Designing a minibinder against a mycobacterial AMP-binding protein

This site poses a double chemical problem. Its strands and glycine-containing loops offer backbone groups that need hydrogen-bond partners, while its leucines, valines and isoleucine offer greasy surfaces to cover. The target is an AMP-binding protein from Mycobacteriales, possibly just one domain of it. Every structure and outcome here comes from prediction, and no binding has been measured.

Target sequence: LHGGRVVVVPDEVTRSPQDFHALLVDERVSVLTQTPSAVAALSAQGLESVALLLGGEACPPEVVDRWAPGRVMINAYGPTE

Starting binder, 88 residues: SNHTIKAAEIKRSKDGRETQIIITLESGAIVRIIHHYRNGLLVDVVGEAKTESDKRFADYVARLLKAHLLRLQKEGRPIVFLNALPSN

Here is the predicted structure of the unmutated complex.
């Protein structure tokens, strides 16, 4: 065991959704805090182990449907299985 | 709704051995994740949630995050945190 490190990835305010997705995959992000609007533009492919914590906005049902199955997801309506 | 994330911030100790992730809920409750390189992981709830519903939600968030993070540690994976919520 390597002592259980926590790594913080710098924010990238201006990245395209495609570039942001690549960053999440490449850095192997495991916990993401983000807005529903930003996540709505983002592919969930390859991000199955990401715990998603949404804030700042109400979360549209289509975002919940895409992201909630099989992950820790926290939003205004509570986490899903 | 009081059952959502208002903000997240990260604090690291000067020697880099401890990292705190502070998640503030709209209710005012705070879920605190504290990781020390040797002492391990602590997840607790602090701050003032005024209703029982808000307290239960904060506890639920803490439990889900703790379980997720412990699973990653057992797999030998570092916890990689990215906060993209606006800083204000």
């Amino acid at each position: 065991l390597h002592g259980g490190r926590v790594v913080v990835v710098p924010d990238e305010v201006t990245r395209s959704p495609q570039d942001f997705h690549a960053l999440l995959v490449d850095e192997r992000v495991s916990v993401l805090t983000q807005t529903p609007s930003a996540v709505a533009a983002l592919s969930a492919q390859g991000l199955e182990s990401v715990a998603l914590l949404l804030g700042g906005e109400a979360c549209p049902p289509e975002v919940v449907d895409r992201w909630a199955p099989g992950r820790v997801m926290i939003n205004a309506y509570g986490p899903t299985e | 709704s009081n059952h959502t994330i208002k903000a997240a911030e990260i604090k690291r100790s000067k020697d880099g051995r401890e990292t705190q992730i502070i998640i503030t809920l709209e209710s005012g409750a705070i879920v605190r994740i504290i990781h020390h390189y040797r002492n391990g992981l602590l997840v607790d709830v602090v701050g003032e949630a005024k209703t029982e519903s808000d307290k239960r939600f904060a506890d639920y968030v803490a439990r889900l995050l703790k379980a997720h993070l412990l699973r990653l540690q057992k797999e030998g994976r570092p916890i990689v945190f990215l906060n993209a919520l606006p800083s204000n």

The binder's fifth strand, around residues 79 to 83, begins hydrogen-bonded to the backbone of target R5 to V9 and S30 to T33. Its helix lies against target A51, L53, I74 and P79. Swaps are always in the binder, and each trial modifies the best design so far, initially this starting sequence.

Problem. Trial 1 makes F57L in the helix, where the phenylalanine only grazes target I74 and N75. What does a smaller hydrophobic residue do?

Solution. Computed binding goes down sharply, and the swap is dropped. L57 finds no lasting partner, the binder moves on the target, and binder I10 and H35 lose contacts with the target's first strand. The ring may help position the binder despite touching so little.

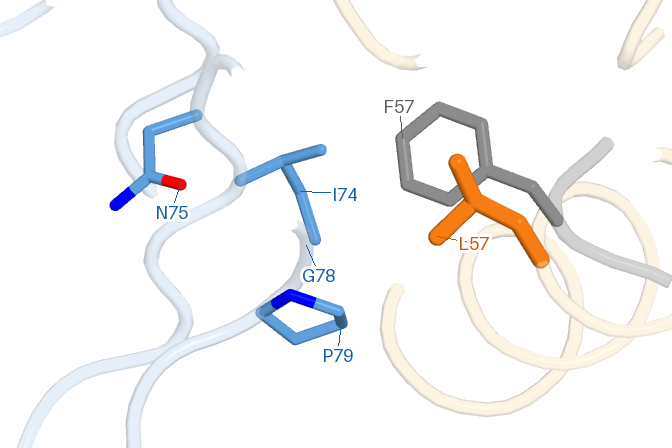
F57L near target I74, N75 and P79, with the old side chain gray, the new one orange and target residues blue. Only one of the repeated predictions is pictured each time, with dashes for its possible hydrogen bonds; the description keeps to bonds found in a majority of the models.

Problem. Trial 2 makes L85M in the loop after the fifth strand. The leucine lies against target T33, Q34, T35 and G55. Can methionine stand in?

Solution. The swap is computed to be unfavorable, so leucine stays. M85 keeps the backbone hydrogen bond to target T33 but loses touch with T35. A branched side chain probably fills this spot better than a slender, flexible one.

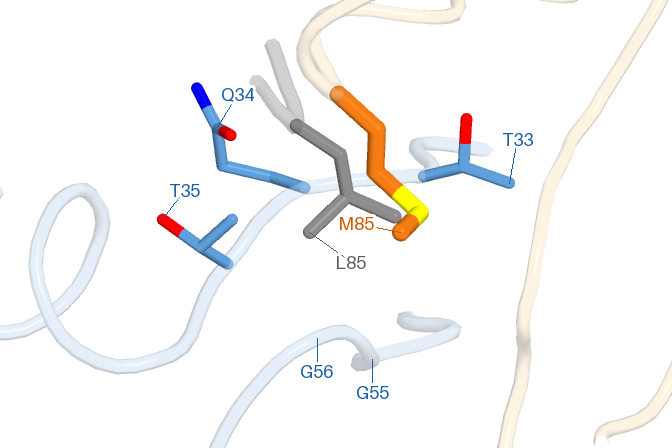
L85M beside target T33, Q34, T35 and G55.

Problem. Trial 3 makes V80H+L85F. The valine, in the fifth strand, touches target V7, R28 and V29, and the leucine touches target T33 to T35 and G55. How do rings fare here?

Solution. The pair is predicted to weaken binding and is discarded. H80 adds hydrogen bonds to target R5 and the backbone of E27 and R28, but leaves V7. F85 loses target T35 and the backbone bond to T33. The new polar contacts may not repay those losses, though either swap could be responsible.

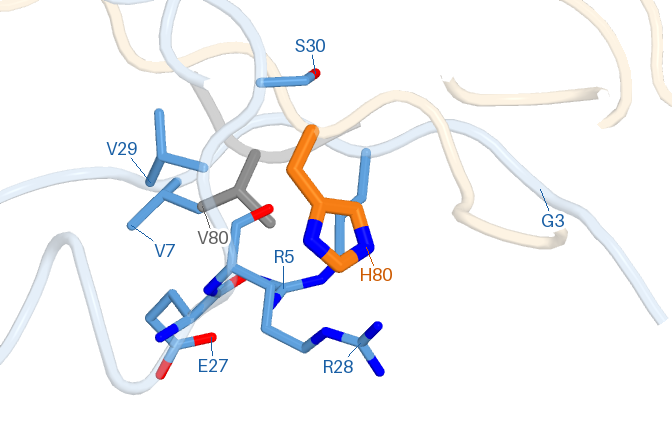
V80H among target R5, V7, E27, R28 and V29.

Problem. Trial 4 makes H3L+R71Y. The loop histidine brushes target N75 and A76, and the helix arginine brushes target V72. What follows from making both more hydrophobic?

Solution. The change is predicted to be very damaging and is not kept. The binder settles differently, with L3 bonding to the backbone of target V6 and Y71 finding no stable partner. Binder I5 loses target L53, L54 and G56, so displacement of the N-terminal loop may explain the cost.

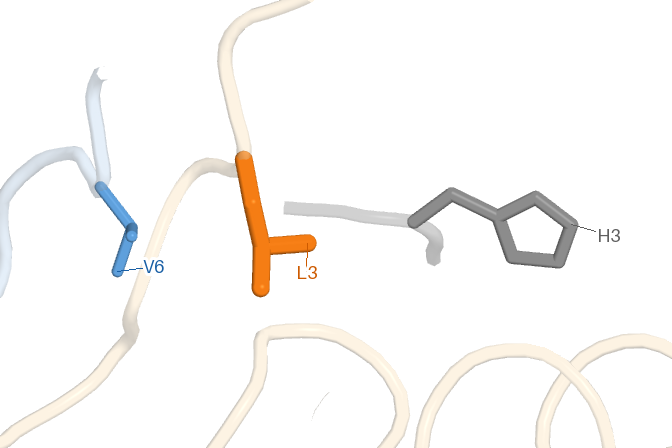
H3L near target V6, with the old binder overlaid on the new pose.

Problem. Trial 5 makes L64M+I79M. The helix leucine touches target P79. The isoleucine, in the fifth strand, touches target V6 and bonds to the backbone of R5 and V7. What do two methionines do?

Solution. Computed binding goes up, making this the best design so far. M64 rests against target V72, while M79 lies against target G4 and keeps the bond to R5. Flexible side chains may settle more easily on these surfaces, but this trial cannot divide the credit.

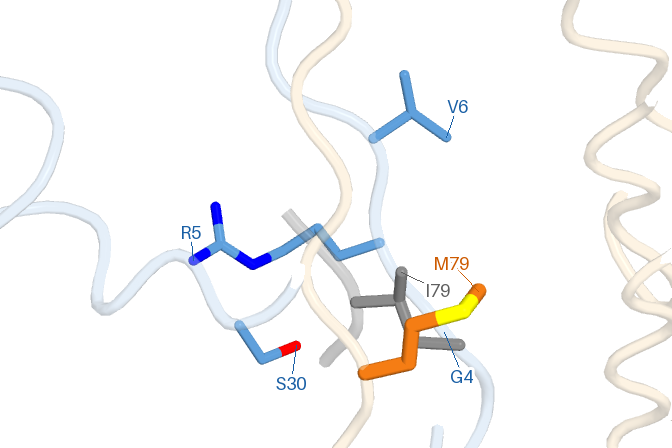
I79M beside target G4, R5 and V6.

Problem. Trial 6 makes M79I, leaving binder M64 in place. The methionine touches target G4 and bonds to the backbone of R5. Does its side chain matter?

Solution. The reversal is predicted to impair binding, so M79 stays. I79 holds the backbone bond but loses target G4. In this version of the binder, methionine's longer reach seems useful.

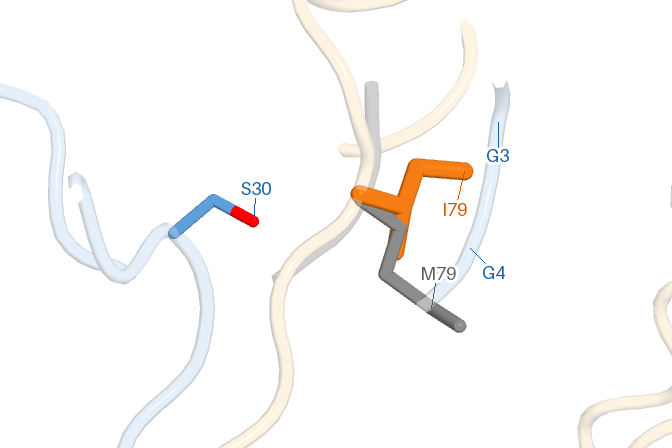
M79I near target G3, G4 and S30.

Problem. Trial 7 makes R12Q+M79I. The arginine, in the first strand, only skims target G4, which the methionine lies against. How does this combination fare?

Solution. Computed binding goes down, and neither swap is kept. Q12 remains at the fringe of target G4, while I79 and binder H35 both lose it. Since M79I alone is unfavorable, it could account for the result.

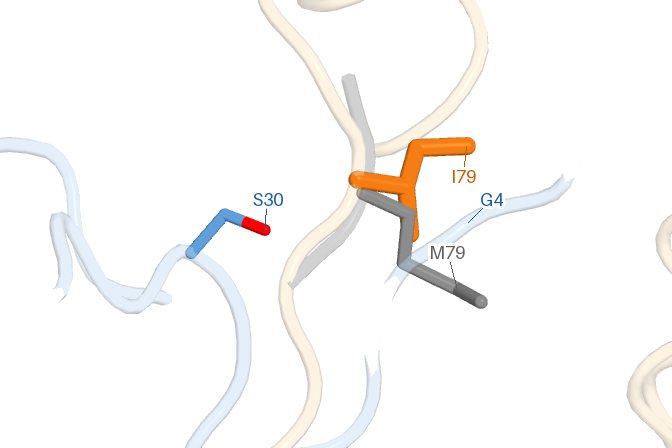
M79I near target G4 and S30.

Problem. Trial 8 makes L82V in the fifth strand. The leucine sits in a hydrophobic pocket formed by target V7, V9, F20, V29 and L32. What happens with one carbon fewer?

Solution. The swap is predicted to weaken binding and is set aside. V82 keeps the same neighbors and backbone bonds and even adds target L24, so its contacts do not explain the loss. Valine may simply fill the pocket less fully.

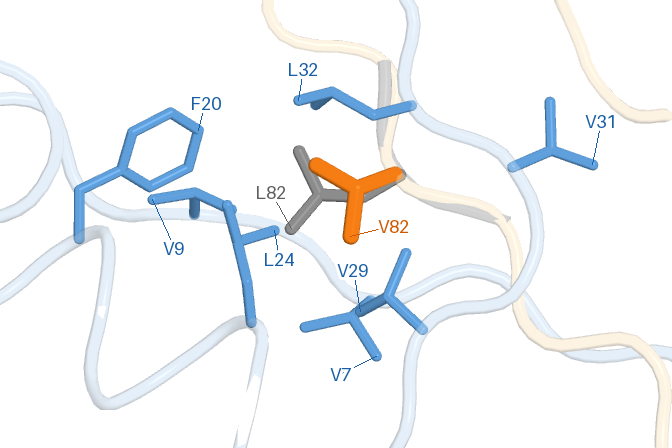
L82V among target V7, V9, F20, L24, V29 and L32.

Problem. Trial 9 makes V80W+F81Y in the fifth strand. The valine now touches target R5, R28 and V29, and the phenylalanine touches target V31 and T33. What does extra bulk do?

Solution. The pair is computed to be strongly unfavorable and is dropped. The backbone bonds survive, but W80 trades target R28 and V29 for V7, and Y81 loses target T33. A strand held on both edges probably has little freedom to accommodate larger groups, though the swaps are not separated.

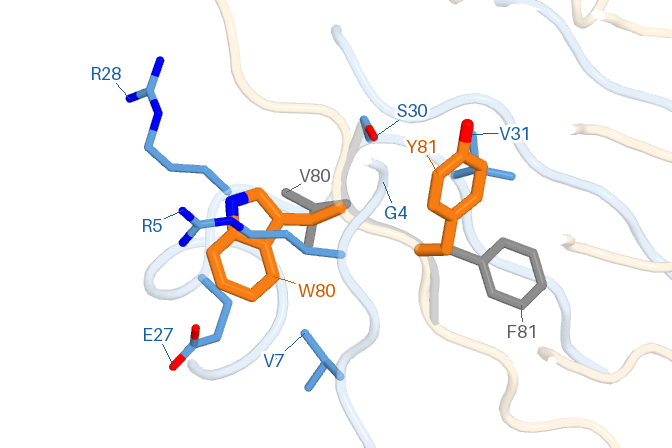
V80W+F81Y near target R5, V7, R28, S30 and V31.

Problem. Trial 10 makes A29S+M79I. The alanine, in the third strand, has no persistent contact with the target, and the methionine touches target G4. What is the joint effect?

Solution. Computed binding goes up greatly, and both swaps enter the best design so far. S29 has no persistent contact either, but I79 now reaches target G4. Binder I5 leaves target L53, touches G55 and regains a backbone bond to G56, while binder P78 meets target R28. This design differs from that of trial 6 only by A29S, which points to the serine, perhaps acting through the binder's own shape. The contacts do not show how.

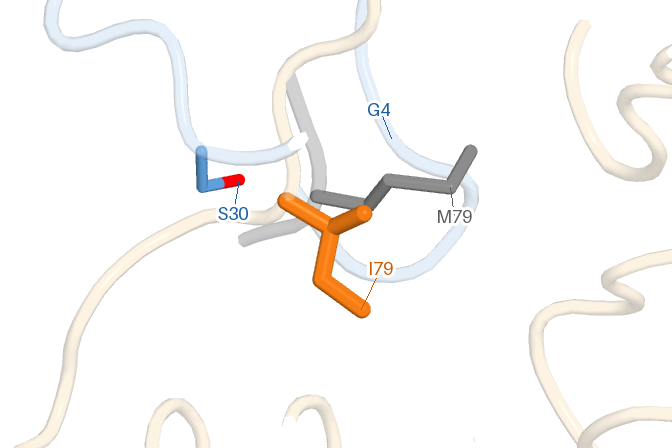
M79I beside target G4 and S30.

Problem. Trial 11 makes R12Q alone. In the current design, the arginine lies against target V6. What does a shorter, neutral side chain do?

Solution. It is predicted to improve binding and is carried forward. Q12 keeps target V6 and hydrogen-bonds to the backbone of G3 and G4. An amide plausibly suits these exposed backbone groups. The same swap makes no such bonds in trial 7, so its value seems to depend on the surrounding design.

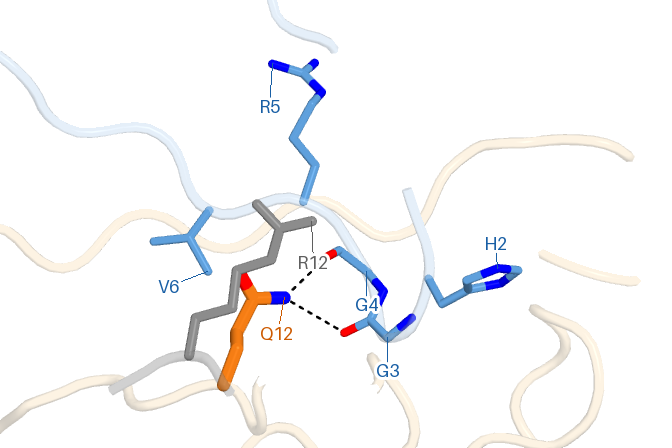
R12Q beside target G3, G4 and V6.

Problem. Trial 12 makes R63M in the helix, where the arginine has no lasting partner on the target. Does removing the charge matter?

Solution. The swap is predicted to be tolerated, with essentially no change, and is not adopted. M63 also stays clear of the target, which probably explains the indifference.

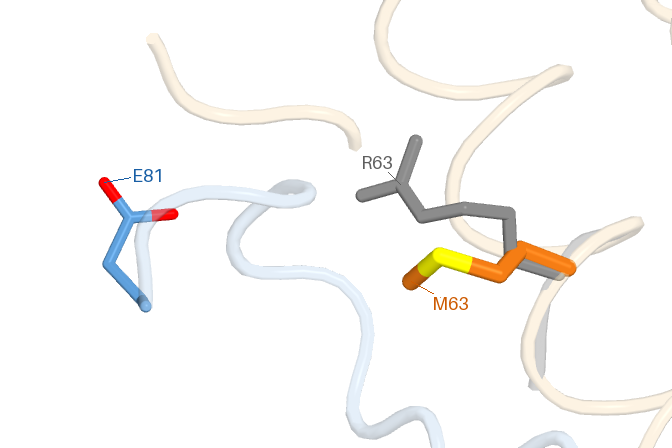
R63M with target E81.

Problem. Trial 13 makes V80L. The strand valine touches target R5, R28 and V29. What does one added carbon do?

Solution. Computed binding goes down, so valine remains. L80 gains target V7 but loses R28, as does binder P78. Histidine, tryptophan and leucine all appear here in designs predicted to bind less well, suggesting a preference for compact valine, which also suits strand geometry.

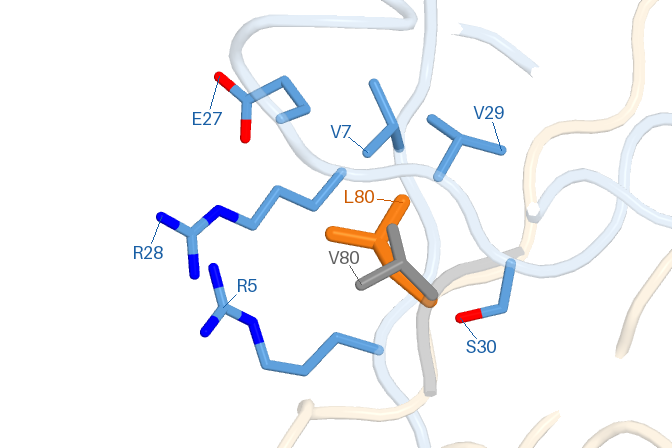
V80L among target R5, V7, R28 and V29.

Problem. Trial 14 makes G16A+Y60F. The loop glycine shares a backbone hydrogen bond with target G3, and the helix tyrosine touches target I74. What comes of adding a methyl and removing a hydroxyl?

Solution. Predicted binding is about level, and the best design so far stands. A16 loses the bond, while F60 keeps target I74 and adds P79. The effects may cancel, or both may be small.

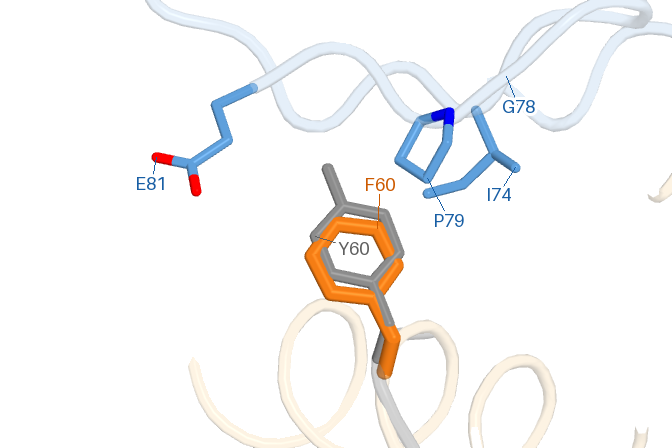
Y60F near target I74 and P79.

Problem. Trial 15 makes T4Y+N39L, both in loops. The threonine touches target A76, and the asparagine has no regular contact with the target. How does more hydrophobic surface fare?

Solution. The pair is predicted to impair binding and is discarded. Y4 adds target Y77, and L39 stays out of contact. Elsewhere, binder Y37, L65 and H68 stop resting against target G3, V31 and S49, respectively, which may outweigh the local gain.

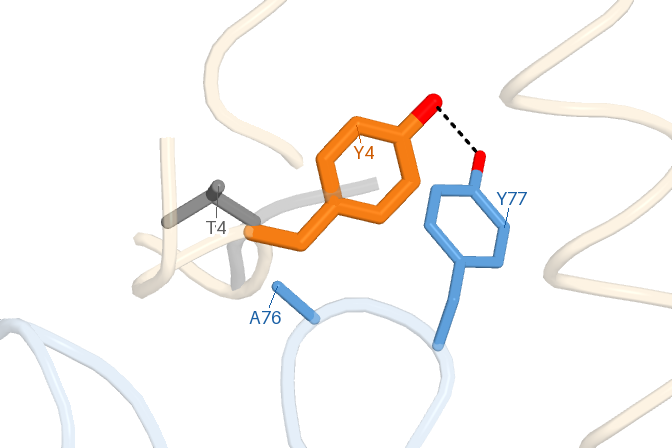
T4Y beside target A76 and Y77.

Problem. Trial 16 makes I5N+T19Y. The loop isoleucine touches target G55 and bonds to the backbone of G56. The threonine, in the second strand, bonds to the backbone of target G3. What do an amide and a ring bring?

Solution. They are computed to be unfavorable together and are not kept. N5 adds a hydrogen bond to the backbone of target L54. Y19 bonds to target G4 and covers V6, while binder Q12 loses both. The tyrosine may be displacing a useful neighbor, and binder R77 also comes close to the like-charged target R28.

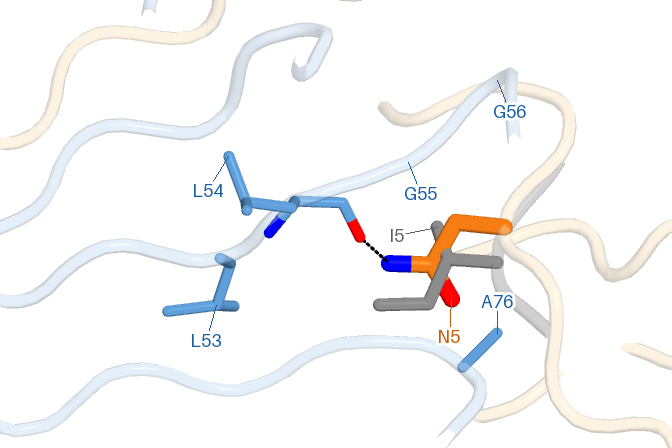
I5N near target L54, G55 and G56.

Problem. Trial 17 makes Y37A+L85T. The tyrosine, in the third strand, covers target G3 and G4, and the leucine touches target T33 to T35 and G55. What happens when both shrink?

Solution. Computed binding goes down steeply, and both swaps are dropped. A37 touches only target H2. T85 gains a backbone bond to target T33 but loses T35 and G55, and binder Y60 and M64 lose target I74. Reduced coverage at either site could be the cause.

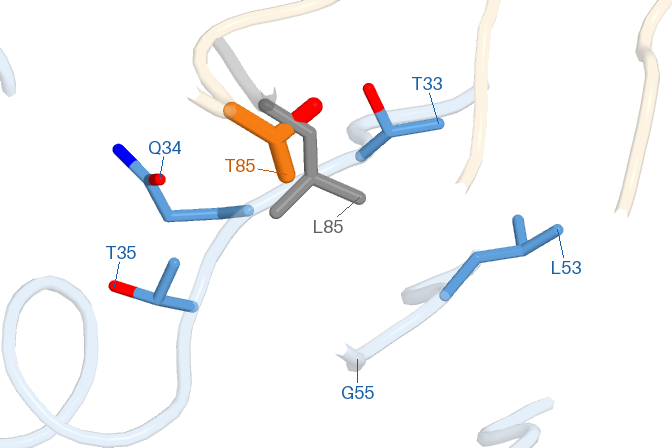
L85T near target T33, Q34, T35 and G55.

Problem. Trial 18 makes I5H+Y37H. The isoleucine meets target G55 and G56, and the tyrosine covers target G3 and G4. Can histidines take their places?

Solution. The pair is predicted to weaken binding severely and is set aside. The binder shifts, and H5 has no stable contact. H37 bonds to the backbone of target G4 but leaves G3. Glycine patches may be better covered by less polar side chains, though neither swap is tested alone.

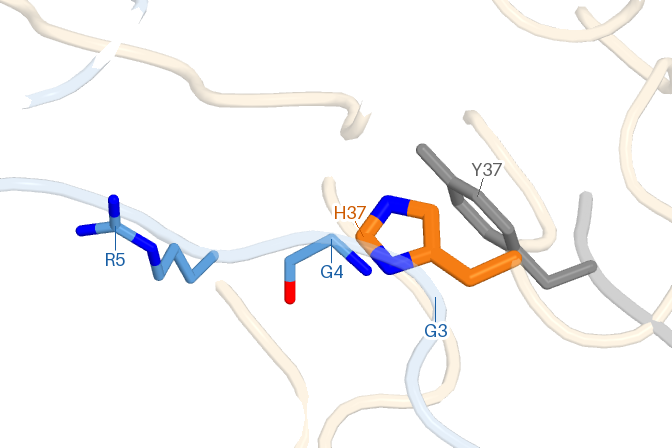
Y37H beside target G3, G4 and R5.

The overall best is the design from trial 11, which carries R12Q+A29S+L64M, with position 79 back to isoleucine. Its modelled interface is confident, and it is predicted to bind far better than the start.

Final binder: SNHTIKAAEIKQSKDGRETQIIITLESGSIVRIIHHYRNGLLVDVVGEAKTESDKRFADYVARMLKAHLLRLQKEGRPIVFLNALPSN

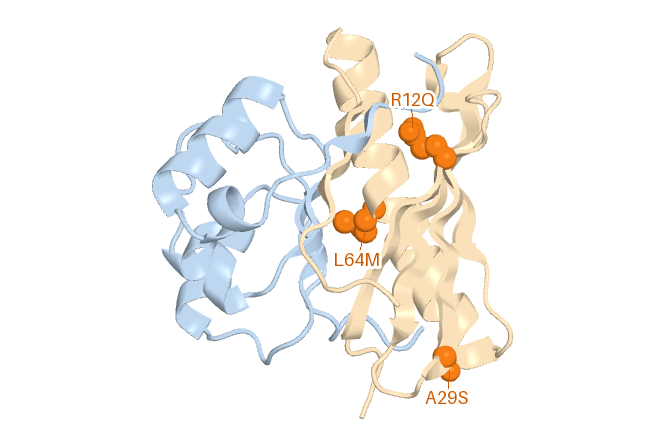
The whole final complex, with the target pale blue, the binder pale orange and side chains that differ from the start as orange spheres.

The predictions favor a binder whose residues 79 to 84 bond to the target's backbone along R5 to V7 and S30 to T33. On and just after this strand, they favor compact valine at 80, leucine at 82 for the pocket around target F20, and leucine at 85, where every replacement tried loses target T35. Position 79 can be methionine or isoleucine depending on context, with contact to target G4 common to the preferred versions.

Around target G3 and G4, the predictions favor glutamine at binder 12, in a design that also has serine at 29 outside the interface. Along the helix, binder F57, Y60, V61 and M64 give hydrophobic cover to target I74, with direct evidence for keeping the ring at 57. Support for binder I5, F81 and Y37 is less certain, since it comes from paired swaps.

The predictions argue against enlarging position 80, shrinking 57 or 82, and giving up close-fitting hydrophobic contacts merely to gain a hydrogen bond.